Reading a minibinder interface on a Clavibacter leucine rich repeat variant

The starting design is a 65-residue helical minibinder that rests mainly its second and third helices against the target, a leucine rich repeat variant from Clavibacter.

Target: MSCIRFTTAAQLEALHRTAPAVLTAEQAAALHPAPEVTPSKIRRLRLLAEHRDPKVRESVASSLHAPEDVQRALARDADEGVRACLARNPQAPAAVLTMLVGDTSERVRSWLAVNDQTPRAAVAMLECDESPAVRDLLRWREAHIESPTEPEPAEVVAR

Starting binder: MSKEEIKRLARQAFKKAKKNGSVAFSDLEKDAEAVLDENGVTDKVVRFILVGQFSQEYIFRLAAQ

Predicted structure:
């Protein structure tokens, strides 16, 4: 137990200093500069959002370019994997992420907890979440989001 | 866990995903979880963050080609 916690603390510190699993909106924009989003691409996203295979719908939920009405539909998708992909999407609008608050899936709520786009009101509701895992992820979020981005002091670097 | 150890685990996850032909995020999560199991990473928060990080990065690499 204590050895695992010791290792865990070091692992959490390493994650705190590196990019988290959930991209911020700024990081996502930098990795995917907005190419022209054509009506043809939007029409394809709308068709694929209704595909029978949930893995195809996961791809739409992960898209940085899906229209908000498609995203709202995916927030009500029966498949938790699809909803989880939406909850982790760094370009998901606040209104869409708010629809996922109180989701029956711990995995979906966990992704909301670490998504930097999740509105503060929704984050406040997750602070009282029934799952310890969700609450622990919020603690991680607070440490990561609230962390200074300033350079380390010279004496720390020299150690 | 050092930054280098995280990068090593990411490379293992990417290799497993490529070998399995994984494209969907749920399949990428399974690949990453297997790598973390093989390397004794058990903390739930660390696992969740790393699985998400490796899977998102792989998806973006696929999209960028």

On binder helix 2, F25 and S26 hydrogen-bond to target E58, while D27 and E29 form salt bridges with target K55 and R107. On helix 3, V45, F48 and I49 cover a hydrophobic patch around target L137, and F60 lies against target L23, L31 and H32.

All structures and binding outcomes here are computed, not measured. Each mutant is made from the template, the best design so far. Residues belong to the binder unless marked as the target's.

Problem. I6, on helix 1, only grazes target L15. What is the predicted net effect of I6V on binding?

Solution. Essentially none, and the template stays. Valine makes no lasting contact, but there was probably little to lose.

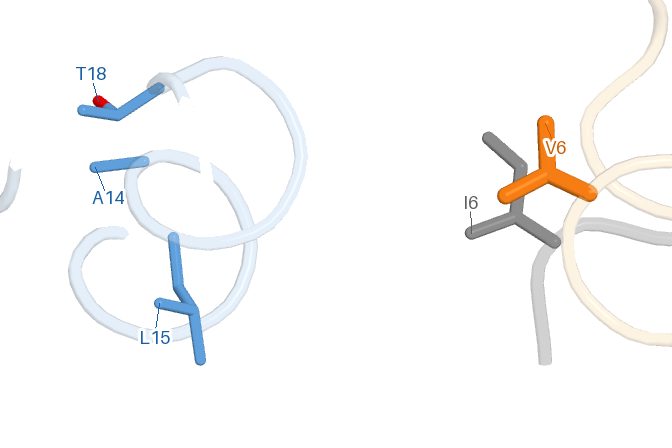
I6V near target A14, L15 and T18, with the old side chain gray, the new one orange and target residues blue. Throughout, dashed lines are the polar contacts of just the one model drawn; the discussion ignores those that don't recur across predictions.

Problem. E29 forms a salt bridge with target R107. Does E29L improve the predicted affinity?

Solution. No, it drops. Leucine leans on target R107, the binder shifts, and E33 takes up the salt bridge. Neither apparently makes up for losing the negative charge at position 29.

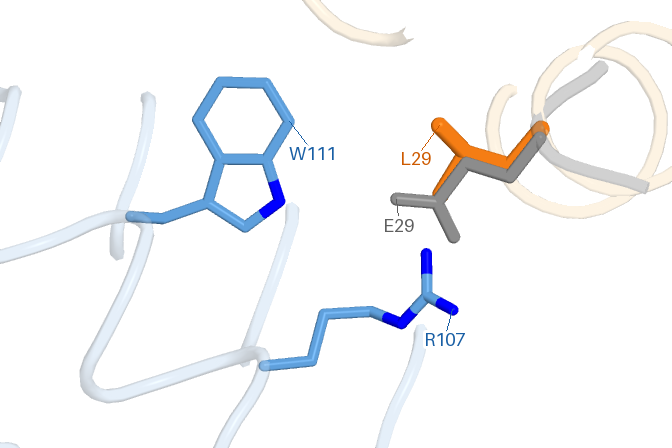
E29L with target R107 and W111.

Problem. F25 packs against target C85, R88 and W111, F48 against target S110, W111 and L137, and A63 brushes target H32. Would F25L, F48Y and A63S together be a predicted step backward?

Solution. Yes, a large one. L25 loses target W111 and the backbone hydrogen bond to target E58, while Y48 and S63 keep their neighbors. New polar links from E29 and S55 to target R88 do not rescue it. Burying tyrosine's hydroxyl may be costly, but no mutation is isolated.

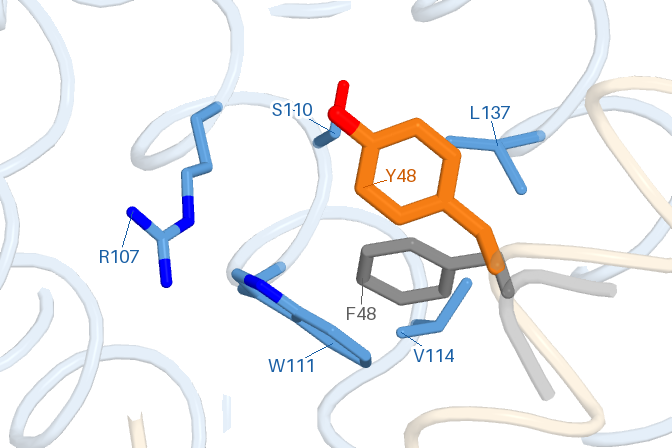
F48Y with target S110, W111, V114 and L137.

Problem. F25, with those same contacts, sits at the start of helix 2. After F25P alone, is the binder predicted to attach better?

Solution. Yes, and this mutant becomes the template. Proline, lacking a backbone NH, gives up the hydrogen bond and packs against target E58 and C85. The binder resettles, and target R88 gains a salt bridge from E29 and hydrogen bonds from S55 and the G52 backbone. Proline suits a helix's first turn, and its compact ring may allow a better fit.

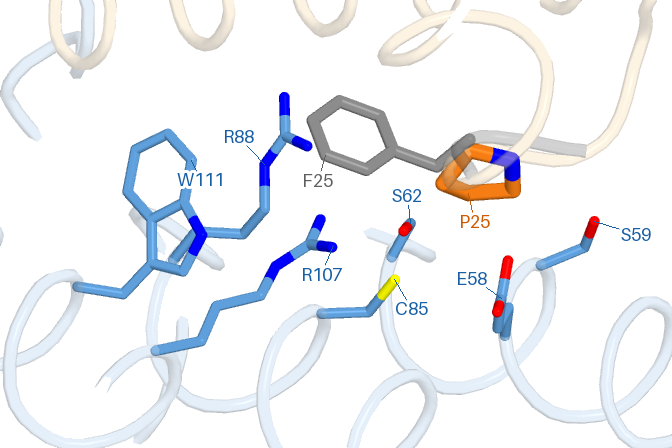
F25P with target E58, C85, R88 and W111.

Problem. Q53, on helix 3, now rests against target P20. What net effect is predicted for Q53E?

Solution. A loss in binding. Glutamate finds no stable partner, and the binder moves, taking I49 off target P20 and E57 off target L15, though Q56 gains a hydrogen bond to target R88. A charge probably fits poorly beside this nonpolar loop.

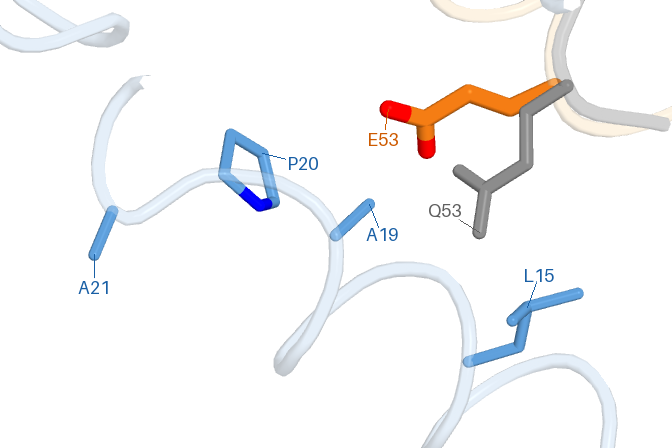
Q53E with target L15, A19, P20 and A21.

Problem. V46, on helix 3, has no persistent target contact in this template. Can you tell whether V46L improves the computed affinity?

Solution. It holds steady, and valine stays. Leucine does not engage the target either, and I49 slips off target L137 at no evident cost.

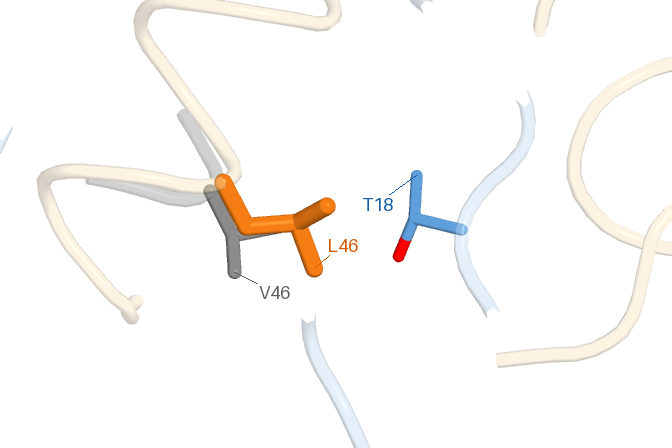
V46L near target T18.

Problem. S26 hydrogen-bonds to target E58 through both backbone and side chain. Would S26G be a step backward in the predictions?

Solution. Yes, binding worsens. Glycine keeps only the backbone bond, although P25 gains contact with target S59. The missing hydroxyl is the likely cause, and glycine may also loosen the helix.

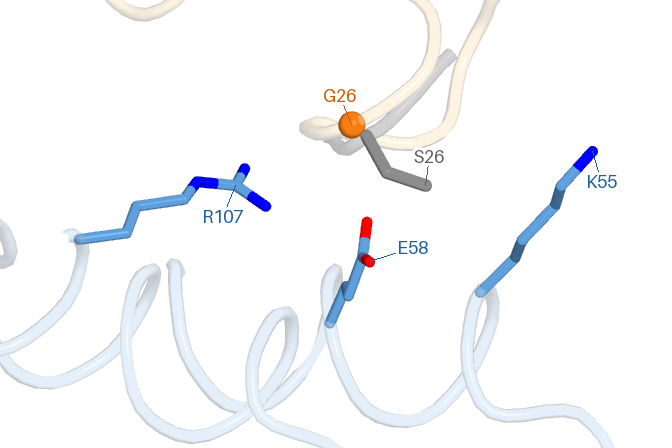
S26G with target K55, E58 and R107.

Problem. I49 contacts target P20, A21, L137 and W140. Q56 skims target L23, R88, P90 and their surroundings, and F60 lies against target L23, H32 and L64. After I49L, Q56M and F60Y, is the binder expected to attach better?

Solution. Yes, and all three enter the template. In a shifted position, L49 trades target A21 for V114, and M56 settles against target L23, R88 and P90. Y60 adds target P90 and hydrogen-bonds with target H32 and S62. Fuller packing and these bonds plausibly outweigh the lost link from G52 to target R88, though credit belongs to the set.

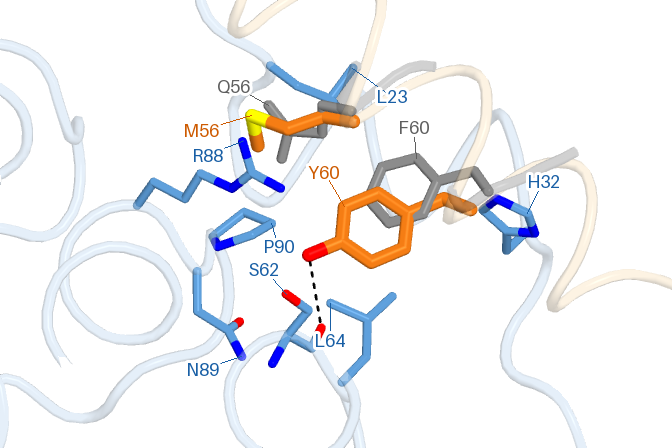
F60Y and Q56M with target L23, H32, S62, L64, R88 and P90.

Problem. M1, at the binder's tip, makes glancing contact with target T18. What does M1F do to predicted binding overall?

Solution. It weakens it. Phenylalanine does pack against target T18, so the contacts leave the loss unexplained.

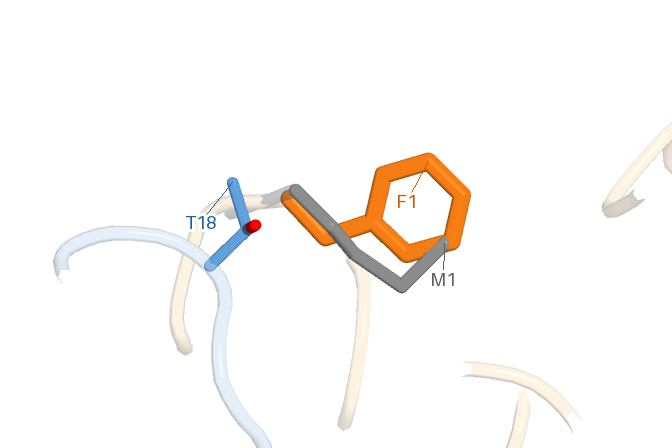
M1F with target T18.

Problem. V45 sits against target D136, L137 and W140. Does V45I raise the modelled affinity?

Solution. No, it is about level, so the template is unchanged. Isoleucine touches the same residues, suggesting room for an extra carbon but no reward for it.

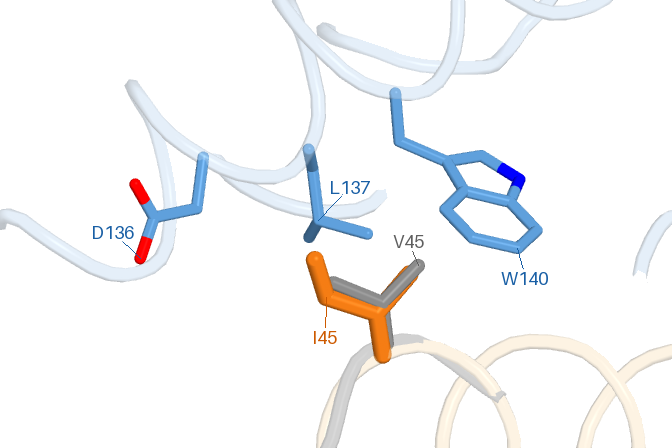
V45I with target D136, L137 and W140.

Problem. Y60 packs among target L23, H32, L64 and P90, with hydrogen bonds to target H32 and S62. Would Y60L be a predicted setback?

Solution. Yes, binding worsens. Leucine retains only packing with target H32. It seems to fill this site poorly, and offers nothing in place of tyrosine's hydrogen bonds.

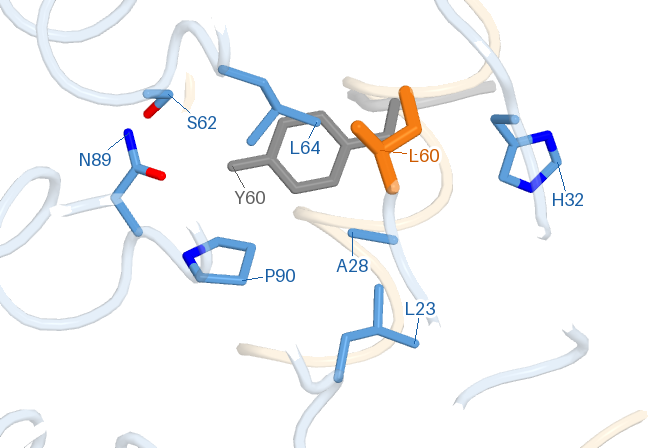
Y60L with target L23, H32, S62, L64 and P90.

Problem. V45 and Y60 sit as just described, and Q53 now hydrogen-bonds to the backbone of target A21. Could you say whether the binder is predicted to attach better after V45K, Q53E and Y60R?

Solution. No, far less well. K45 gains a salt bridge with target D136, but the binder shifts, E53 moves to target I4, and R60 holds on to nothing. Q53E has already hurt alone, and vacating the hydrophobic site at position 60 probably adds to the damage.

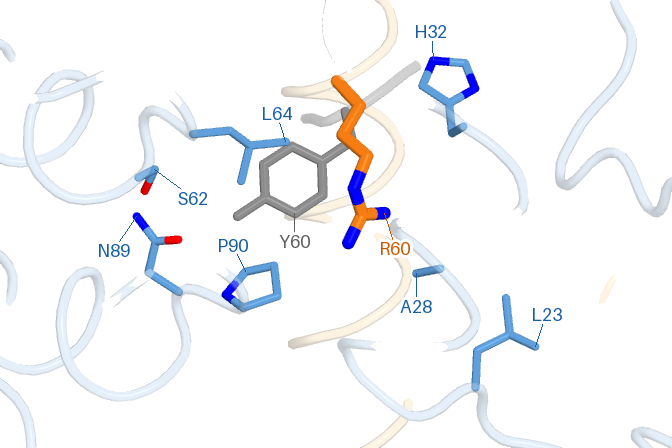
Y60R with target L23, H32, S62, L64 and P90.

Problem. S55 hydrogen-bonds to target R88, Y60 occupies its site by target H32, and A63 just reaches that histidine. What is the predicted net effect of S55V, Y60I and A63E?

Solution. A net gain, making this the template. V55 only brushes target R88, and M56 leaves target L23. However, I60 nestles against target A28, L31, H32 and L64, while E63 hydrogen-bonds to target H32 and S63. Positions 60 and 63 may now divide the packing and polar work that tyrosine did, though none of these mutations is tested alone.

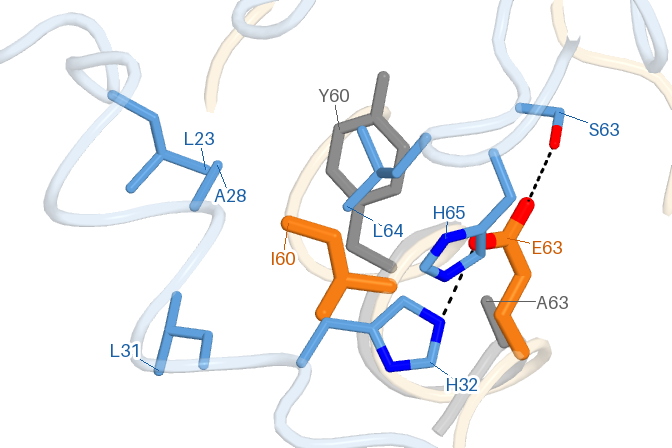
Y60I and A63E with target A28, L31, H32, S63 and L64.

Problem. A24 packs against target K55, D27 forms a salt bridge with it, and E29 pairs with target R88 and R107. Do A24V, D27E and E29R improve the predicted affinity?

Solution. No, it falls. V24 keeps its contact, but E27 loses the lysine, and R29 brings positive charge close to target R107. Broken salt bridges and repulsion are the likely reasons.

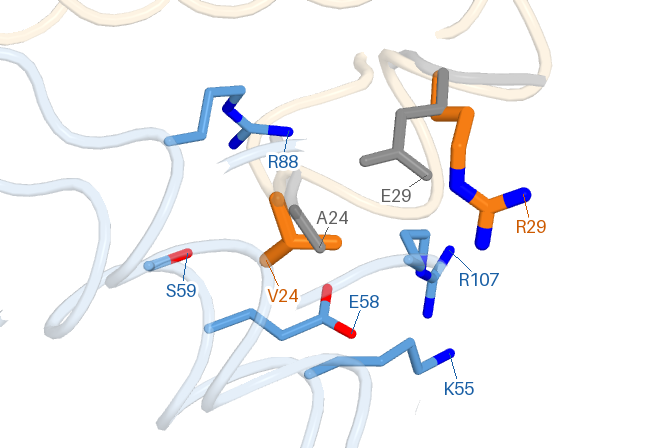
A24V and E29R with target K55, R88 and R107.

Problem. E29 pairs with target R88 and R107, F48 lies against target S110, W111 and L137, and A64 grazes target H32. Would E29V, F48M and A64R be a step backward for computed binding?

Solution. Yes, a large one. V29 scarcely reaches the arginines, and M56 loses target R88. M48 keeps the same neighbors, and R64 stays peripheral. Losing the acid probably matters, as with E29L, and methionine may fit less snugly than a flat ring.

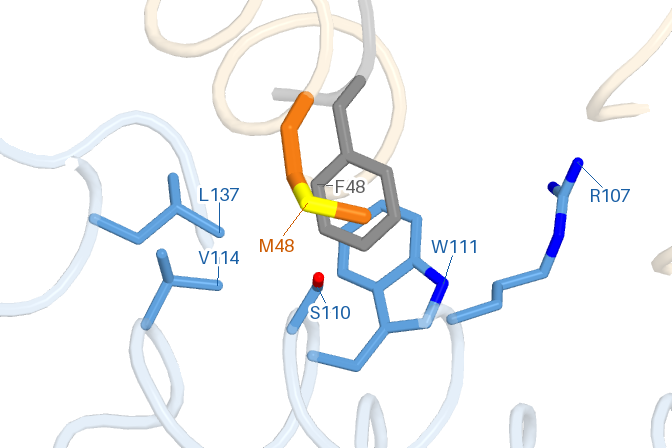
F48M with target S110, W111, V114 and L137.

Problem. V23, in a loop, lightly touches target S59, F48 lies by target W111, and I60 contacts target A28, L31, H32 and L64. After V23T, F48Y and I60Y, is attachment predicted to be better?

Solution. No, much worse. T23 and Y48 keep their contacts. Y60 loses target A28 and L31 without recovering its earlier hydrogen bonds, so its value may depend on its neighbors. F48Y again appears in a large loss, which is suggestive but not proof.

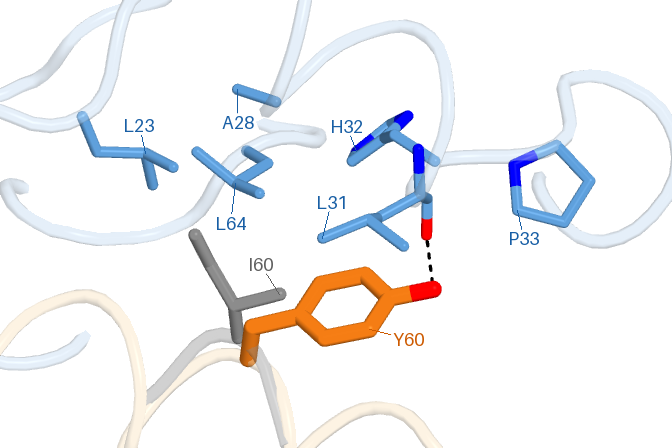
I60Y with target A28, L31, H32 and L64.

Problem. M1 now brushes target R17, while D27 pairs with target K55 and E29 with target R88 and R107. What net effect on binding is expected from M1T, D27Y and E29Y?

Solution. A large loss. T1 and Y27 have no lasting partners, and Y29 manages just a hydrogen bond to target R88. The binder shifts, loosening P25, V45 and I60. Neutral rings apparently cannot replace acids facing this basic patch.

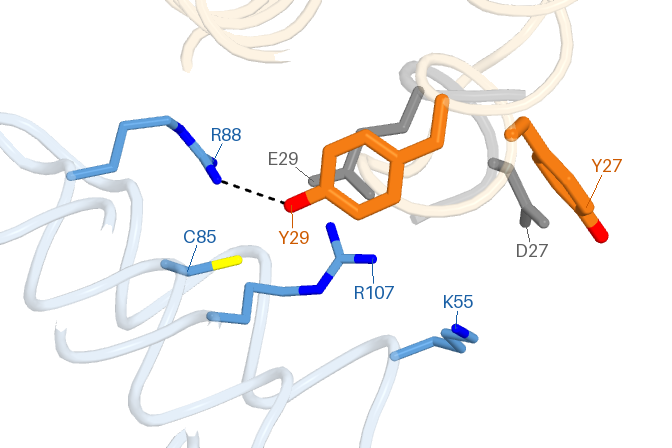
E29Y and D27Y with target K55, R88 and R107.

Problem. M1 skims target R17, V45 contacts target D136, L137 and W140, and L49 contacts target V22, V114 and W140. Do M1E, V45F and L49Q improve the modelled affinity?

Solution. No, it drops. E1 and Q49 lose touch with the target, and F45 keeps only target W140. The binder moves, bringing K7 and F14 into contact elsewhere. A bulky ring and a polar amide probably disrupt the hydrophobic patch.

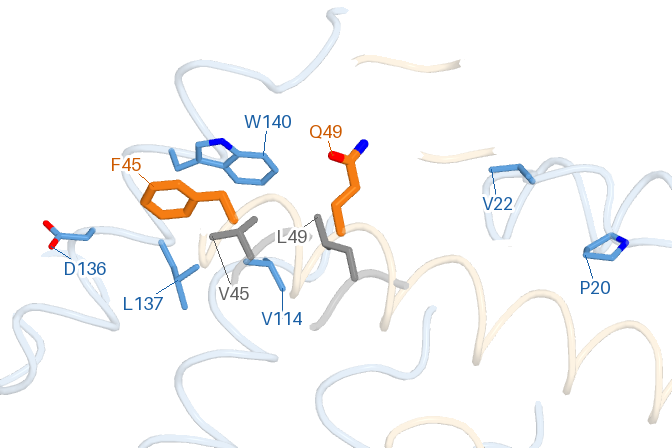
V45F and L49Q with target V22, V114, D136, L137 and W140.

Problem. L49 lies against target V22, V114 and W140. Would L49I be a predicted step backward?

Solution. No, more like standing still, and leucine stays. The binder shifts, and isoleucine adds target P20 and A21 to the same contacts. Either hydrophobic shape seems to serve.

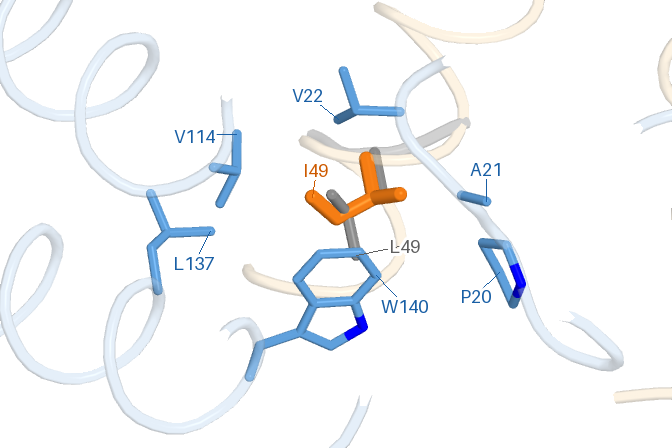
L49I with target P20, A21, V22, V114 and W140.

The best design overall carries F25P, I49L, S55V, Q56M, F60I and A63E. It is predicted to bind far better than the start, with a confidently modelled interface.

Final binder: MSKEEIKRLARQAFKKAKKNGSVAPSDLEKDAEAVLDENGVTDKVVRFLLVGQFVMEYIIRLEAQ

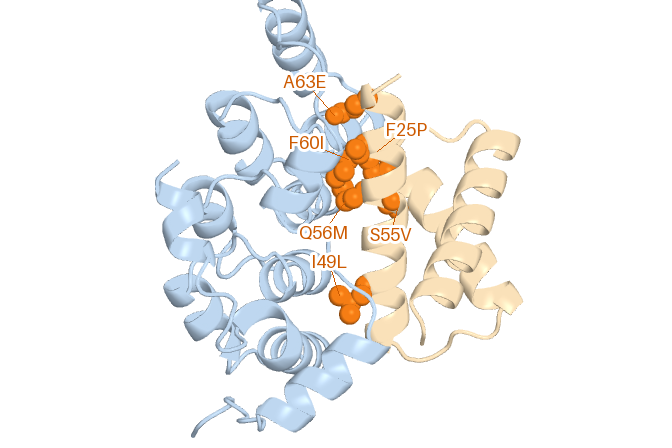
The final complex, with the target pale blue, the binder pale orange and side chains that differ from the start as orange spheres.

At the start of helix 2, the predictions favor proline at 25, serine at 26 to hydrogen-bond with target E58, and acids facing the target's basic residues: D27 for K55, and E29 for R88 and R107. Evidence for D27 comes only from combined mutations.

Along helix 3, they favor hydrophobic side chains over the target patch around W111, V114, L137 and W140: valine or isoleucine at 45, phenylalanine at 48 (never varied alone), and leucine or isoleucine at 49. Farther on, they favor neutral glutamine at 53, methionine at 56 against target R88 and P90, and isoleucine at 60 with glutamate at 63 around target H32.

The predictions argue against removing or reversing the charge at 29, dropping the hydroxyl at 26, charging 53, or placing leucine or arginine at 60. Extra contacts alone are no guarantee of a predicted gain.